The target was the flagellar protein FliJ.

Target sequence: MTKPFPLQTLLDLSRQRMDEAARKLGELLAGEQEASTRLALLQQYRAEYHGRFVAEARNGIGRDTLNNYQTFLQRLDEAILQAQMMVTQSKQRTVQGQQEWLDKRGRVQAYDTLSTRHQVREQRIENRKEQKLLDEHAARKHQTTKEGSPS

Starting binder sequence: SGLTEEEIEAVFEMAEEIAEEFGLSPELKSYLMSIAEILVQLPGIDPMAVLRLVRNELADPEISPKKFIRTLLKYLKELLEEDIAERAKEEGSN

Predicted structure:
């Protein structure tokens, strides 16, 4: 029976922490994509809204319609600014999450190297024990055969 | 050998930097330097990767520096003893 790796609990914990960092990174990447998509949709809507207004203005529009357009456009530009800020923030969080995941992965790799070396060592010990038992069995069988020889 | 003199020197420099960074006692610094000495002798192990592991574990406030460093040192001594025994066996067979 081989001896357990003395740092096994730390290896197991490091794997759990790496998996948690990977899940968090996946959430951050999805949030970044959602933020980018929302910004793109707002920008497209702004362009379409402005185009429709220009077309209506050529046909003659009242002062109240012009004021409503300007008020709505201002609110739309505020939403676009907020969406731009959200994209920037999400990219920063994604970079930080990737750095954390890479650090956790490096820790796991270091423990895995030590664990692999441990397994090789324990296998060498078991092979020596097995060879000793085989040699002792062969020696007993040889001695038993010699003692059982007829006189 | 597997490591240059420059690589070996870098290993000991990093061990000293870790001891200073975390304010290790003279006893724990001595254990860490012993770990570095063993790491440069073990084939198939990257000493810098193991020292980065040590720095990462010492940065965790839930980890006991004394317990971790002593356990790692004891384990690395066992690995080195096995490696030396295997080399002596191969040389004696020639």
């Amino acid at each position: 029976m081989t001896k357990p790796f003395p740092l096994q609990t730390l290896l197991d914990l490091s794997r759990q922490r790496m998996d948690e960092a990977a899940r968090k990174l996946g959430e951050l990447l999805a949030g970044e994509q959602e933020a980018s998509t929302r910004l793109a949709l707002l920008q497209q809507y702004r362009a379409e809204y402005h185009g429709r207004f220009v077309a209506e203005a050529r046909n003659g529009i009242g002062r109240d319609t012009l004021n409503n357009y300007q008020t709505f456009l201002q609110r739309l530009d505020e939403a676009i600014l907020q969406a731009q800020m959200m994209v920037t923030q999400s990219k920063q969080r994604t970079v930080q999450g990737q750095q954390e995941w890479l650090d956790k992965r490096g820790r796991v790799q270091a423990y895995d190297t030590l664990s692999t070396r441990h397994q090789v060592r324990e296998q060498r010990i078991e092979n020596r024990k097995e060879q000793k038992l085989l040699d002792e069995h062969a020696a007993r069988k040889h001695q038993t055969t010699k003692e059982g020889s007829p006189s | 050998s597997g490591l240059t003199e420059e690589e070996i020197e870098a290993v000991f420099e990093m061990a000293e930097e870790i001891a200073e960074e975390f304010g290790l006692s003279p006893e724990l610094k001595s254990y860490l330097m012993s770990i570095a000495e063993i790491l440069v002798q073990l084939p198939g192990i990257d000493p810098m990767a193991v020292l980065r592991l040590v720095r990462n574990e010492l940065a965790d406030p839930e980890i006991s520096p004394k317990k971790f460093i002593r356990t790692l040192l004891k384990y690395l001594k066992e690995l080195l003893e096995e490696d030396i025994a295997e080399r002596a066996k191969e040389e004696g067979s020639n």

All structures and outcomes described here were computed, and none was measured in an experiment.

The first variant changed Leu76 to Ile in the binder's helix 4 and was predicted to be deleterious. Leu76 had only grazed target Leu114, yet the variant could not be placed reliably on FliJ. So slight a contact did not explain the loss, although isoleucine's branching near the backbone may have suited the helix less well.

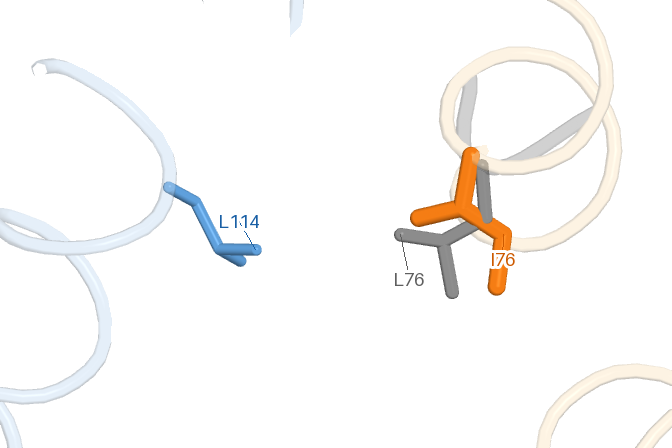
Leu76 to Ile beside target Leu114, with the old side chain in gray, the new one in orange and the target in blue. Only one of the repeated predictions is pictured each time, with dashes for its possible hydrogen bonds; the text follows the consensus of the predictions, so the two can differ.

Combining Ala49 to Trp in helix 3 with Glu82 to Tyr in helix 4 was predicted to diminish binding sharply. Ala49 had lightly touched target Ala110, while Glu82 had rested against target Arg121 and formed a salt bridge with Arg128. No dependable complex emerged, and either the added bulk or the lost charge could have been responsible.

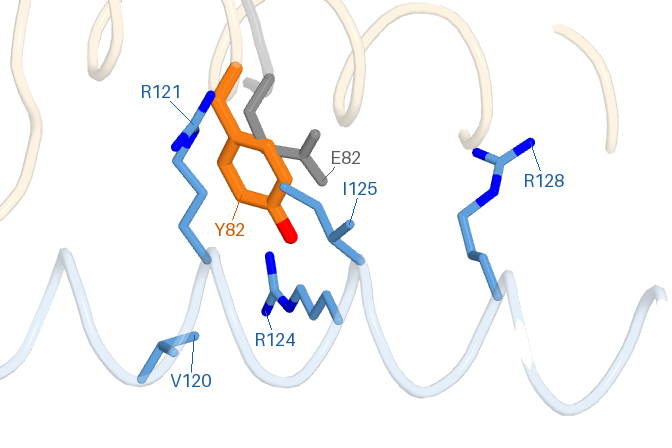
Glu82 to Tyr near target Arg121, Arg124 and Arg128.

Glu78 to Tyr with Glu86 to Trp, both in helix 4, was predicted to be deleterious. Glu78 had skimmed target Arg121, and Glu86 had lain against target Arg124 while pairing with Arg128. The variant's placement was uncertain, but removing acids probably weakened the attraction to this arginine-rich stretch.

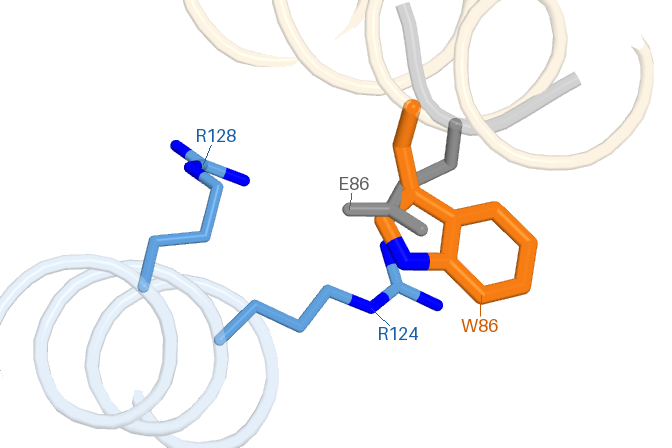
Glu86 to Trp beside target Arg124 and Arg128.

Shortening Glu82 to Asp in helix 4 was predicted to boost binding, and this variant replaced the starting design as the incumbent. The side chain stayed against target Arg121, while its salt bridge moved from Arg128 to Arg124. Aspartate carries the same charge on a shorter, less flexible arm, which may have fitted better among these arginines.

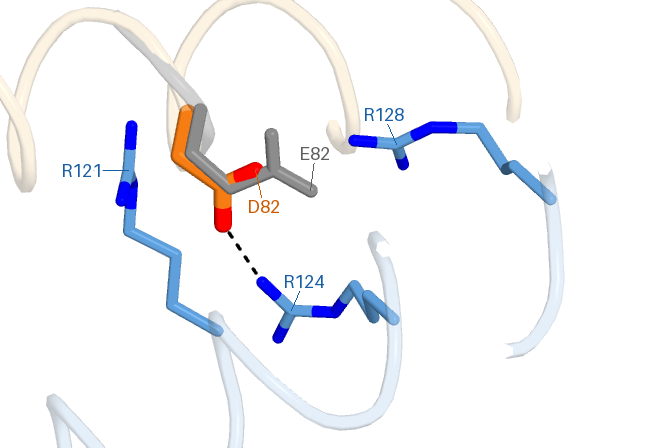
Glu82 to Asp with target Arg121, Arg124 and Arg128.

Tyr75 to Trp, in helix 4, was predicted to be strongly deleterious. The tyrosine had nestled among target Phe5, Pro6, Leu114 and His118, hydrogen-bonding to the backbone of Leu114 and His118. Tryptophan gave no credible binding arrangement, suggesting that its larger ring system did not fit where FliJ's N-terminal loop met the helix.

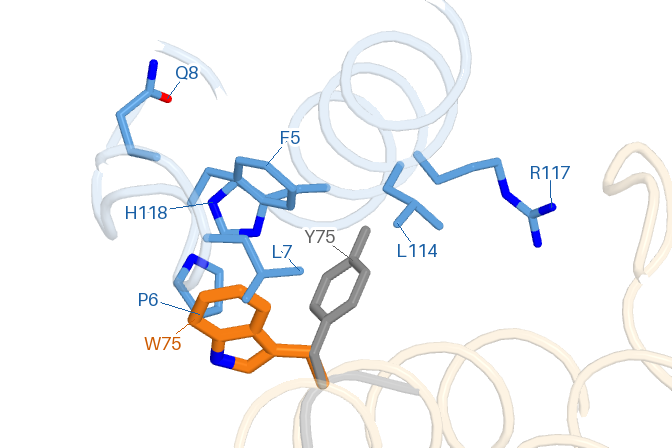
Tyr75 to Trp among target Phe5, Pro6, Leu114 and His118.

A variant pairing Asp60 to Glu, in a binder loop, with Glu86 to Tyr in helix 4 was predicted to be beneficial and became the incumbent. The longer Glu60 kept the salt bridge to target Arg17 and also reached Arg107. Tyr86 lay against target Arg124 as the glutamate had, and binder Asp83 gained a salt bridge to target Arg117. The added charge pairing plausibly helped, but neither mutation could be credited alone.

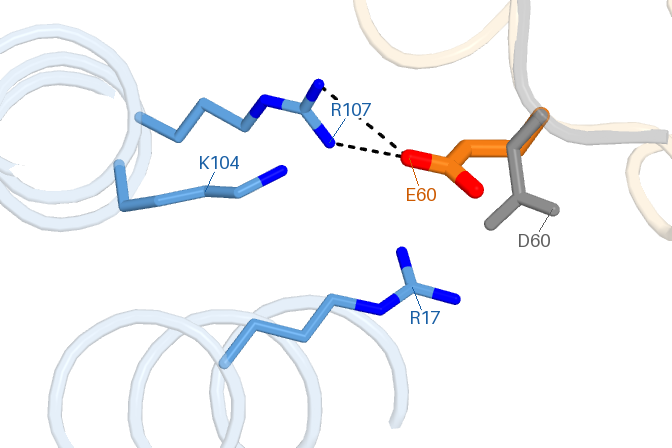
Asp60 to Glu near target Arg17, Lys104 and Arg107.

Tried by itself, Ala49 to Trp was predicted to diminish binding greatly. Alanine's faint contact with target Ala110 gave way to a complex that could not be modelled with confidence. This helix 3 position probably lacked room for a large ring: a residue that makes little contact may still need to be small.

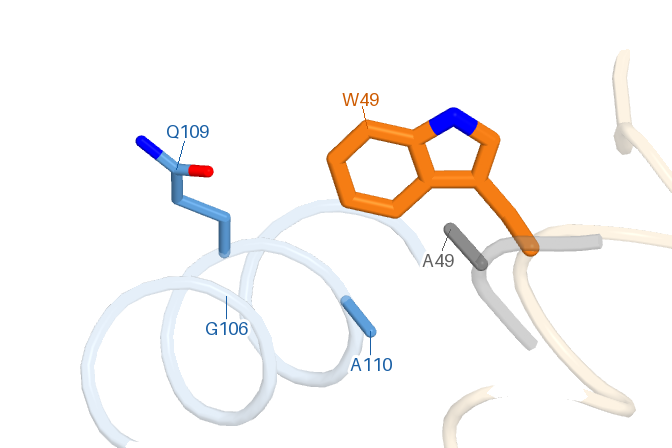
Ala49 to Trp beside target Gly106, Gln109 and Ala110.

Tyr75 to Phe was predicted to boost binding and was carried forward. Losing the hydroxyl removed the hydrogen bonds to the target backbone, but the ring still sat among Phe5, Pro6, Leu114 and His118. Elsewhere, binder Glu60 traded target Arg17 for Lys104, binder Glu62 settled against target Leu10 and Leu13, and binder Asp83 lost its bridge to target Arg117. Together with the tryptophan result, this suggested that ring fit mattered more here than hydrogen bonding.

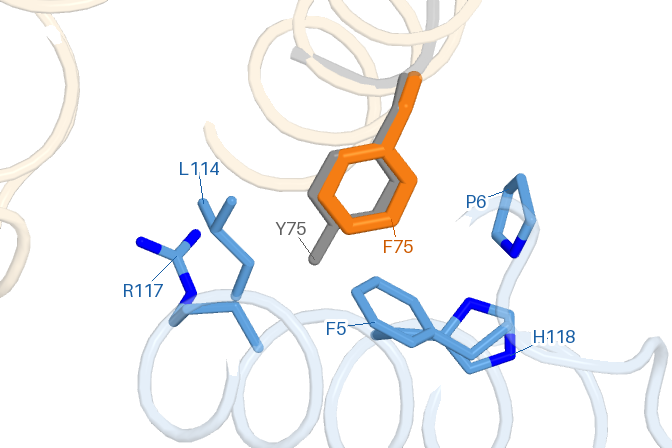
Tyr75 to Phe among target Phe5, Pro6, Leu114 and His118.

Leu53 to Phe in helix 3, together with Ile63 to Val in the following loop, was predicted to be highly deleterious. Leu53 had fitted against target Arg107, Ala110 and Tyr111, whereas Ile63 had only brushed target Leu10. The variant had no trustworthy placement. Crowding by the new ring was a plausible cause, though the mutations were not separated.

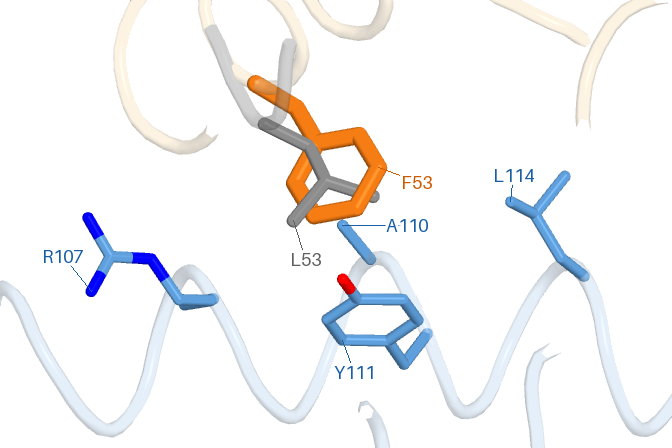
Leu53 to Phe with target Arg107, Ala110, Tyr111 and Leu114.

Changing Tyr86 to Asp in helix 4 was predicted to be neutral, so the incumbent kept its tyrosine. Aspartate remained against target Arg124 and added a salt bridge to it. That bridge may simply have offset the loss of the ring's broader surface.

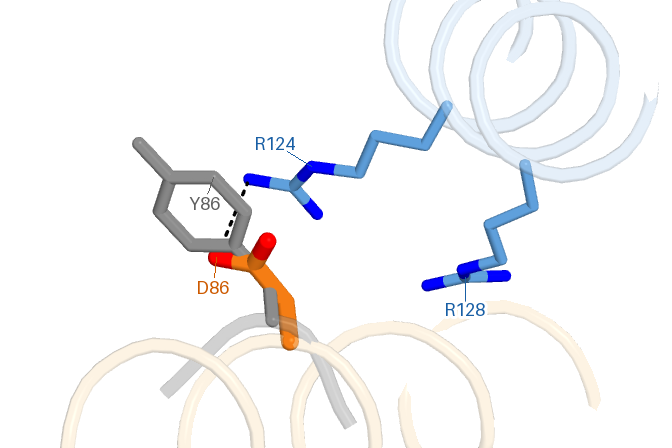
Tyr86 to Asp near target Arg124 and Arg128.

Phe68 to Arg, in helix 4, was predicted to diminish binding. Phenylalanine had pressed against target Leu10, which arginine scarcely reached. Binder Glu57 also lost its bridge to target Arg107 and its packing against Tyr111, and binder Glu60 parted from target Lys104. A positive charge was probably a poor substitute for a hydrophobic ring facing a leucine on an already basic surface.

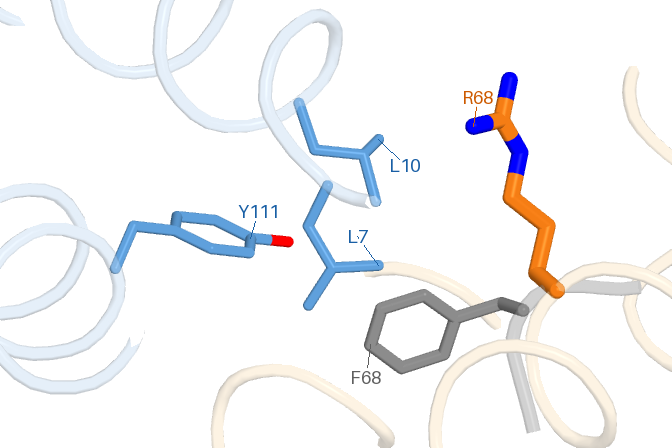
Phe68 to Arg beside target Leu7, Leu10 and Tyr111.

The charge reversal Glu57 to Lys, in helix 3, was predicted to be severely deleterious. Glutamate had formed a salt bridge with target Arg107 and had both leaned on and hydrogen-bonded to Tyr111. Lysine left the binding mode unresolved, likely because it would repel the arginine and could not accept a hydrogen bond.

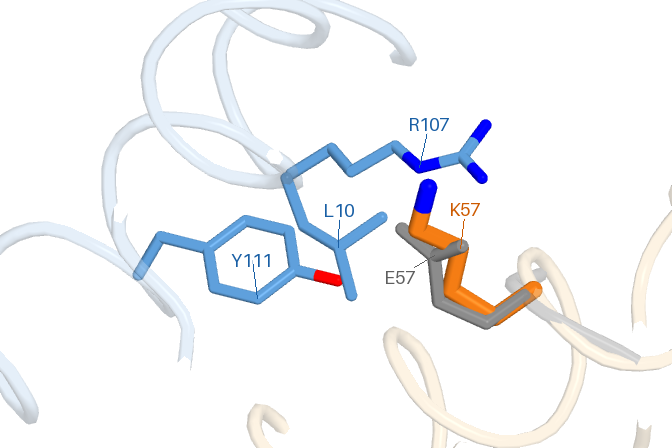
Glu57 to Lys near target Leu10, Arg107 and Tyr111.

Leu53 to Ile in helix 3 and Thr71 to Ile in helix 4 were jointly predicted to be neutral and were not kept. Ile53 held on to target Ala110 and Tyr111 but lost Arg107, while Ile71 preserved the contact with target Leu7. Binder Glu57 gained target Leu10 but gave up its Arg107 bridge and Tyr111 packing, and binder Glu60 lost target Lys104. The similarly sized replacements appeared tolerable, although opposing effects could have cancelled.

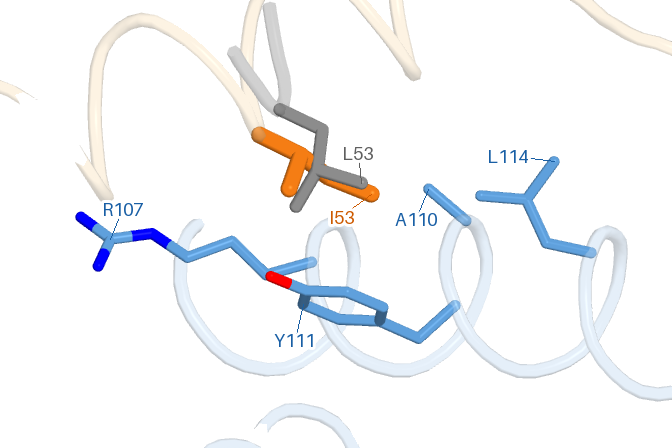
Leu53 to Ile with target Arg107, Ala110, Tyr111 and Leu114.

On its own, Asp82 to Tyr was predicted to diminish binding steeply. The aspartate had lain against target Arg121 and, in this incumbent, bridged to Arg124 and Arg128. No reliable complex was obtained with tyrosine, consistent with a need for a compact acid at this point on helix 4.

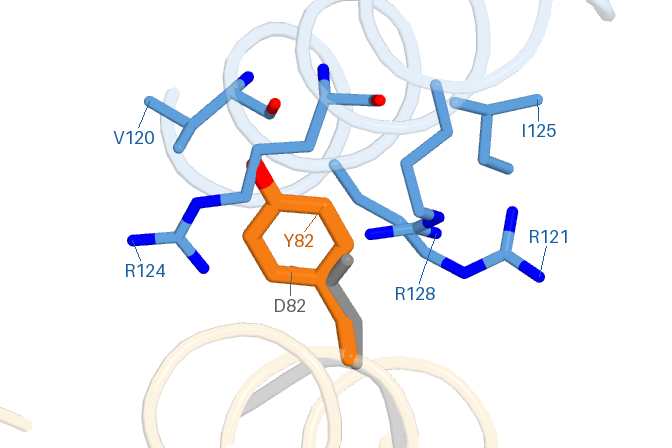
Asp82 to Tyr among target Arg121, Arg124 and Arg128.

The variant carrying Glu57 to Met and Asp82 to Thr was predicted to be strongly deleterious. It removed the helix 3 acid that had engaged target Arg107 and Tyr111, along with the helix 4 acid paired with target Arg124 and Arg128. Its position on FliJ was uncertain. Lost charge complementarity was the likely reason, though each mutation's share was unknown.

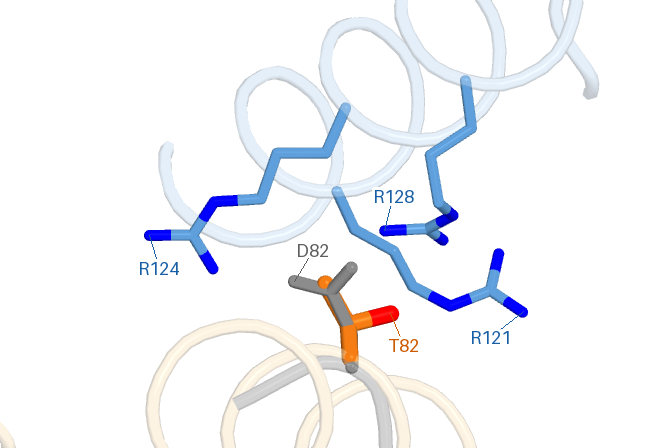
Asp82 to Thr beside target Arg121, Arg124 and Arg128.

Glu62 to Ser in the loop, with Tyr86 to Gln in helix 4, was predicted to leave binding about unchanged, and the incumbent stood. Glu62 had touched target Leu10 and Leu13 and paired with Arg17, whereas serine made no lasting contact. Gln86 stayed against target Arg124. Binder Glu60 took up target Arg17, perhaps compensating, although binder Glu57, Glu60 and Asp82 lost bridges to target Arg107, Lys104 and Arg128, respectively. The contacts did not fully explain why so little changed.

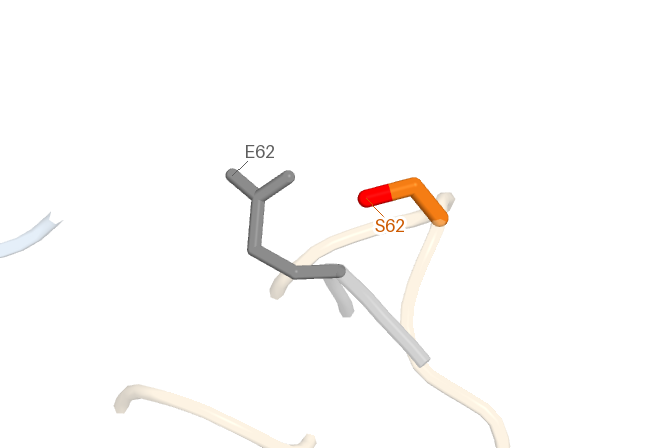
Glu62 to Ser, with no target residue near enough to be drawn.

Asn56 to Ala in helix 3, combined with Asp83 to Glu in helix 4, was predicted to be beneficial, and both were kept. Alanine retained the contact with target Arg107. Asp83 had hardly reached target Arg117 and Arg124, but the longer glutamate formed salt bridges with both. Elsewhere, binder Glu60 exchanged target Lys104 for Arg17 and binder Asp82 added packing against target Arg124, while binder Glu57 and Glu62 let go of target Arg107 and Leu10, respectively. Glutamate's reach and alanine's preference for helices may each have contributed.

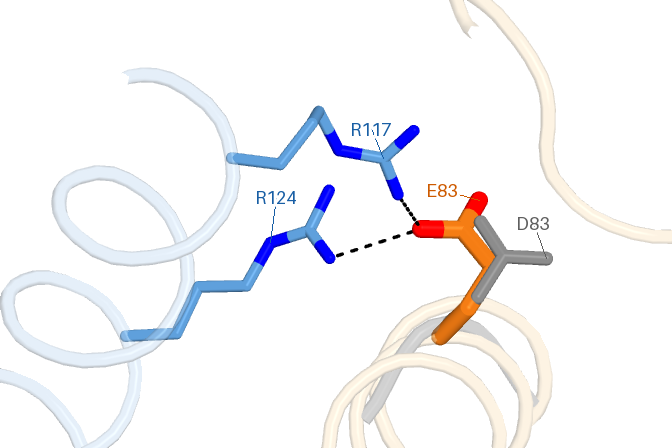
Asp83 to Glu with target Arg117 and Arg124.

That variant was the best overall and was predicted to bind far better than the starting design. It carried Asn56 to Ala, Asp60 to Glu, Tyr75 to Phe, Glu82 to Asp, Asp83 to Glu and Glu86 to Tyr.

Final binder sequence: SGLTEEEIEAVFEMAEEIAEEFGLSPELKSYLMSIAEILVQLPGIDPMAVLRLVRAELAEPEISPKKFIRTLLKFLKELLEDEIAYRAKEEGSN

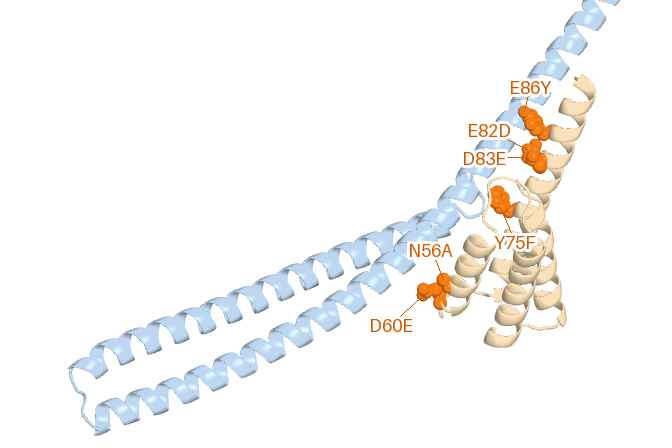
The final complex, with the target in pale blue, the binder in pale orange and the side chains that differ from the start as orange spheres.

The predictions favored a binder with well-fitted hydrophobic side chains flanked by acids. The nonpolar contacts came from binder Phe75 against target Phe5, Pro6, Leu114 and His118, binder Phe68 against target Leu10, and a leucine-sized residue at binder position 53 against target Ala110 and Tyr111. Binder Pro43, Ile45 and Leu79 also met target Arg117 but were never varied.

On the charged surface, the favored binder placed Glu57 against target Tyr111, Glu60 between target Arg17 and Arg107, Asp82 by target Arg124 and Arg128, and Glu83 by target Arg117 and Arg124. Length seemed to matter alongside charge, most clearly at binder position 82, where the shorter acid was preferred. Position 86 was more forgiving, accepting Tyr, Asp and, in a combined variant, Gln.

The predictions disfavored tryptophan at binder positions 49 and 75, positive charge at 57 and 68, tyrosine at 82 and isoleucine at 76. Phenylalanine at 53, and aromatic replacements for the acids at 78 and 86 together, also looked unfavorable, though only as combined mutations.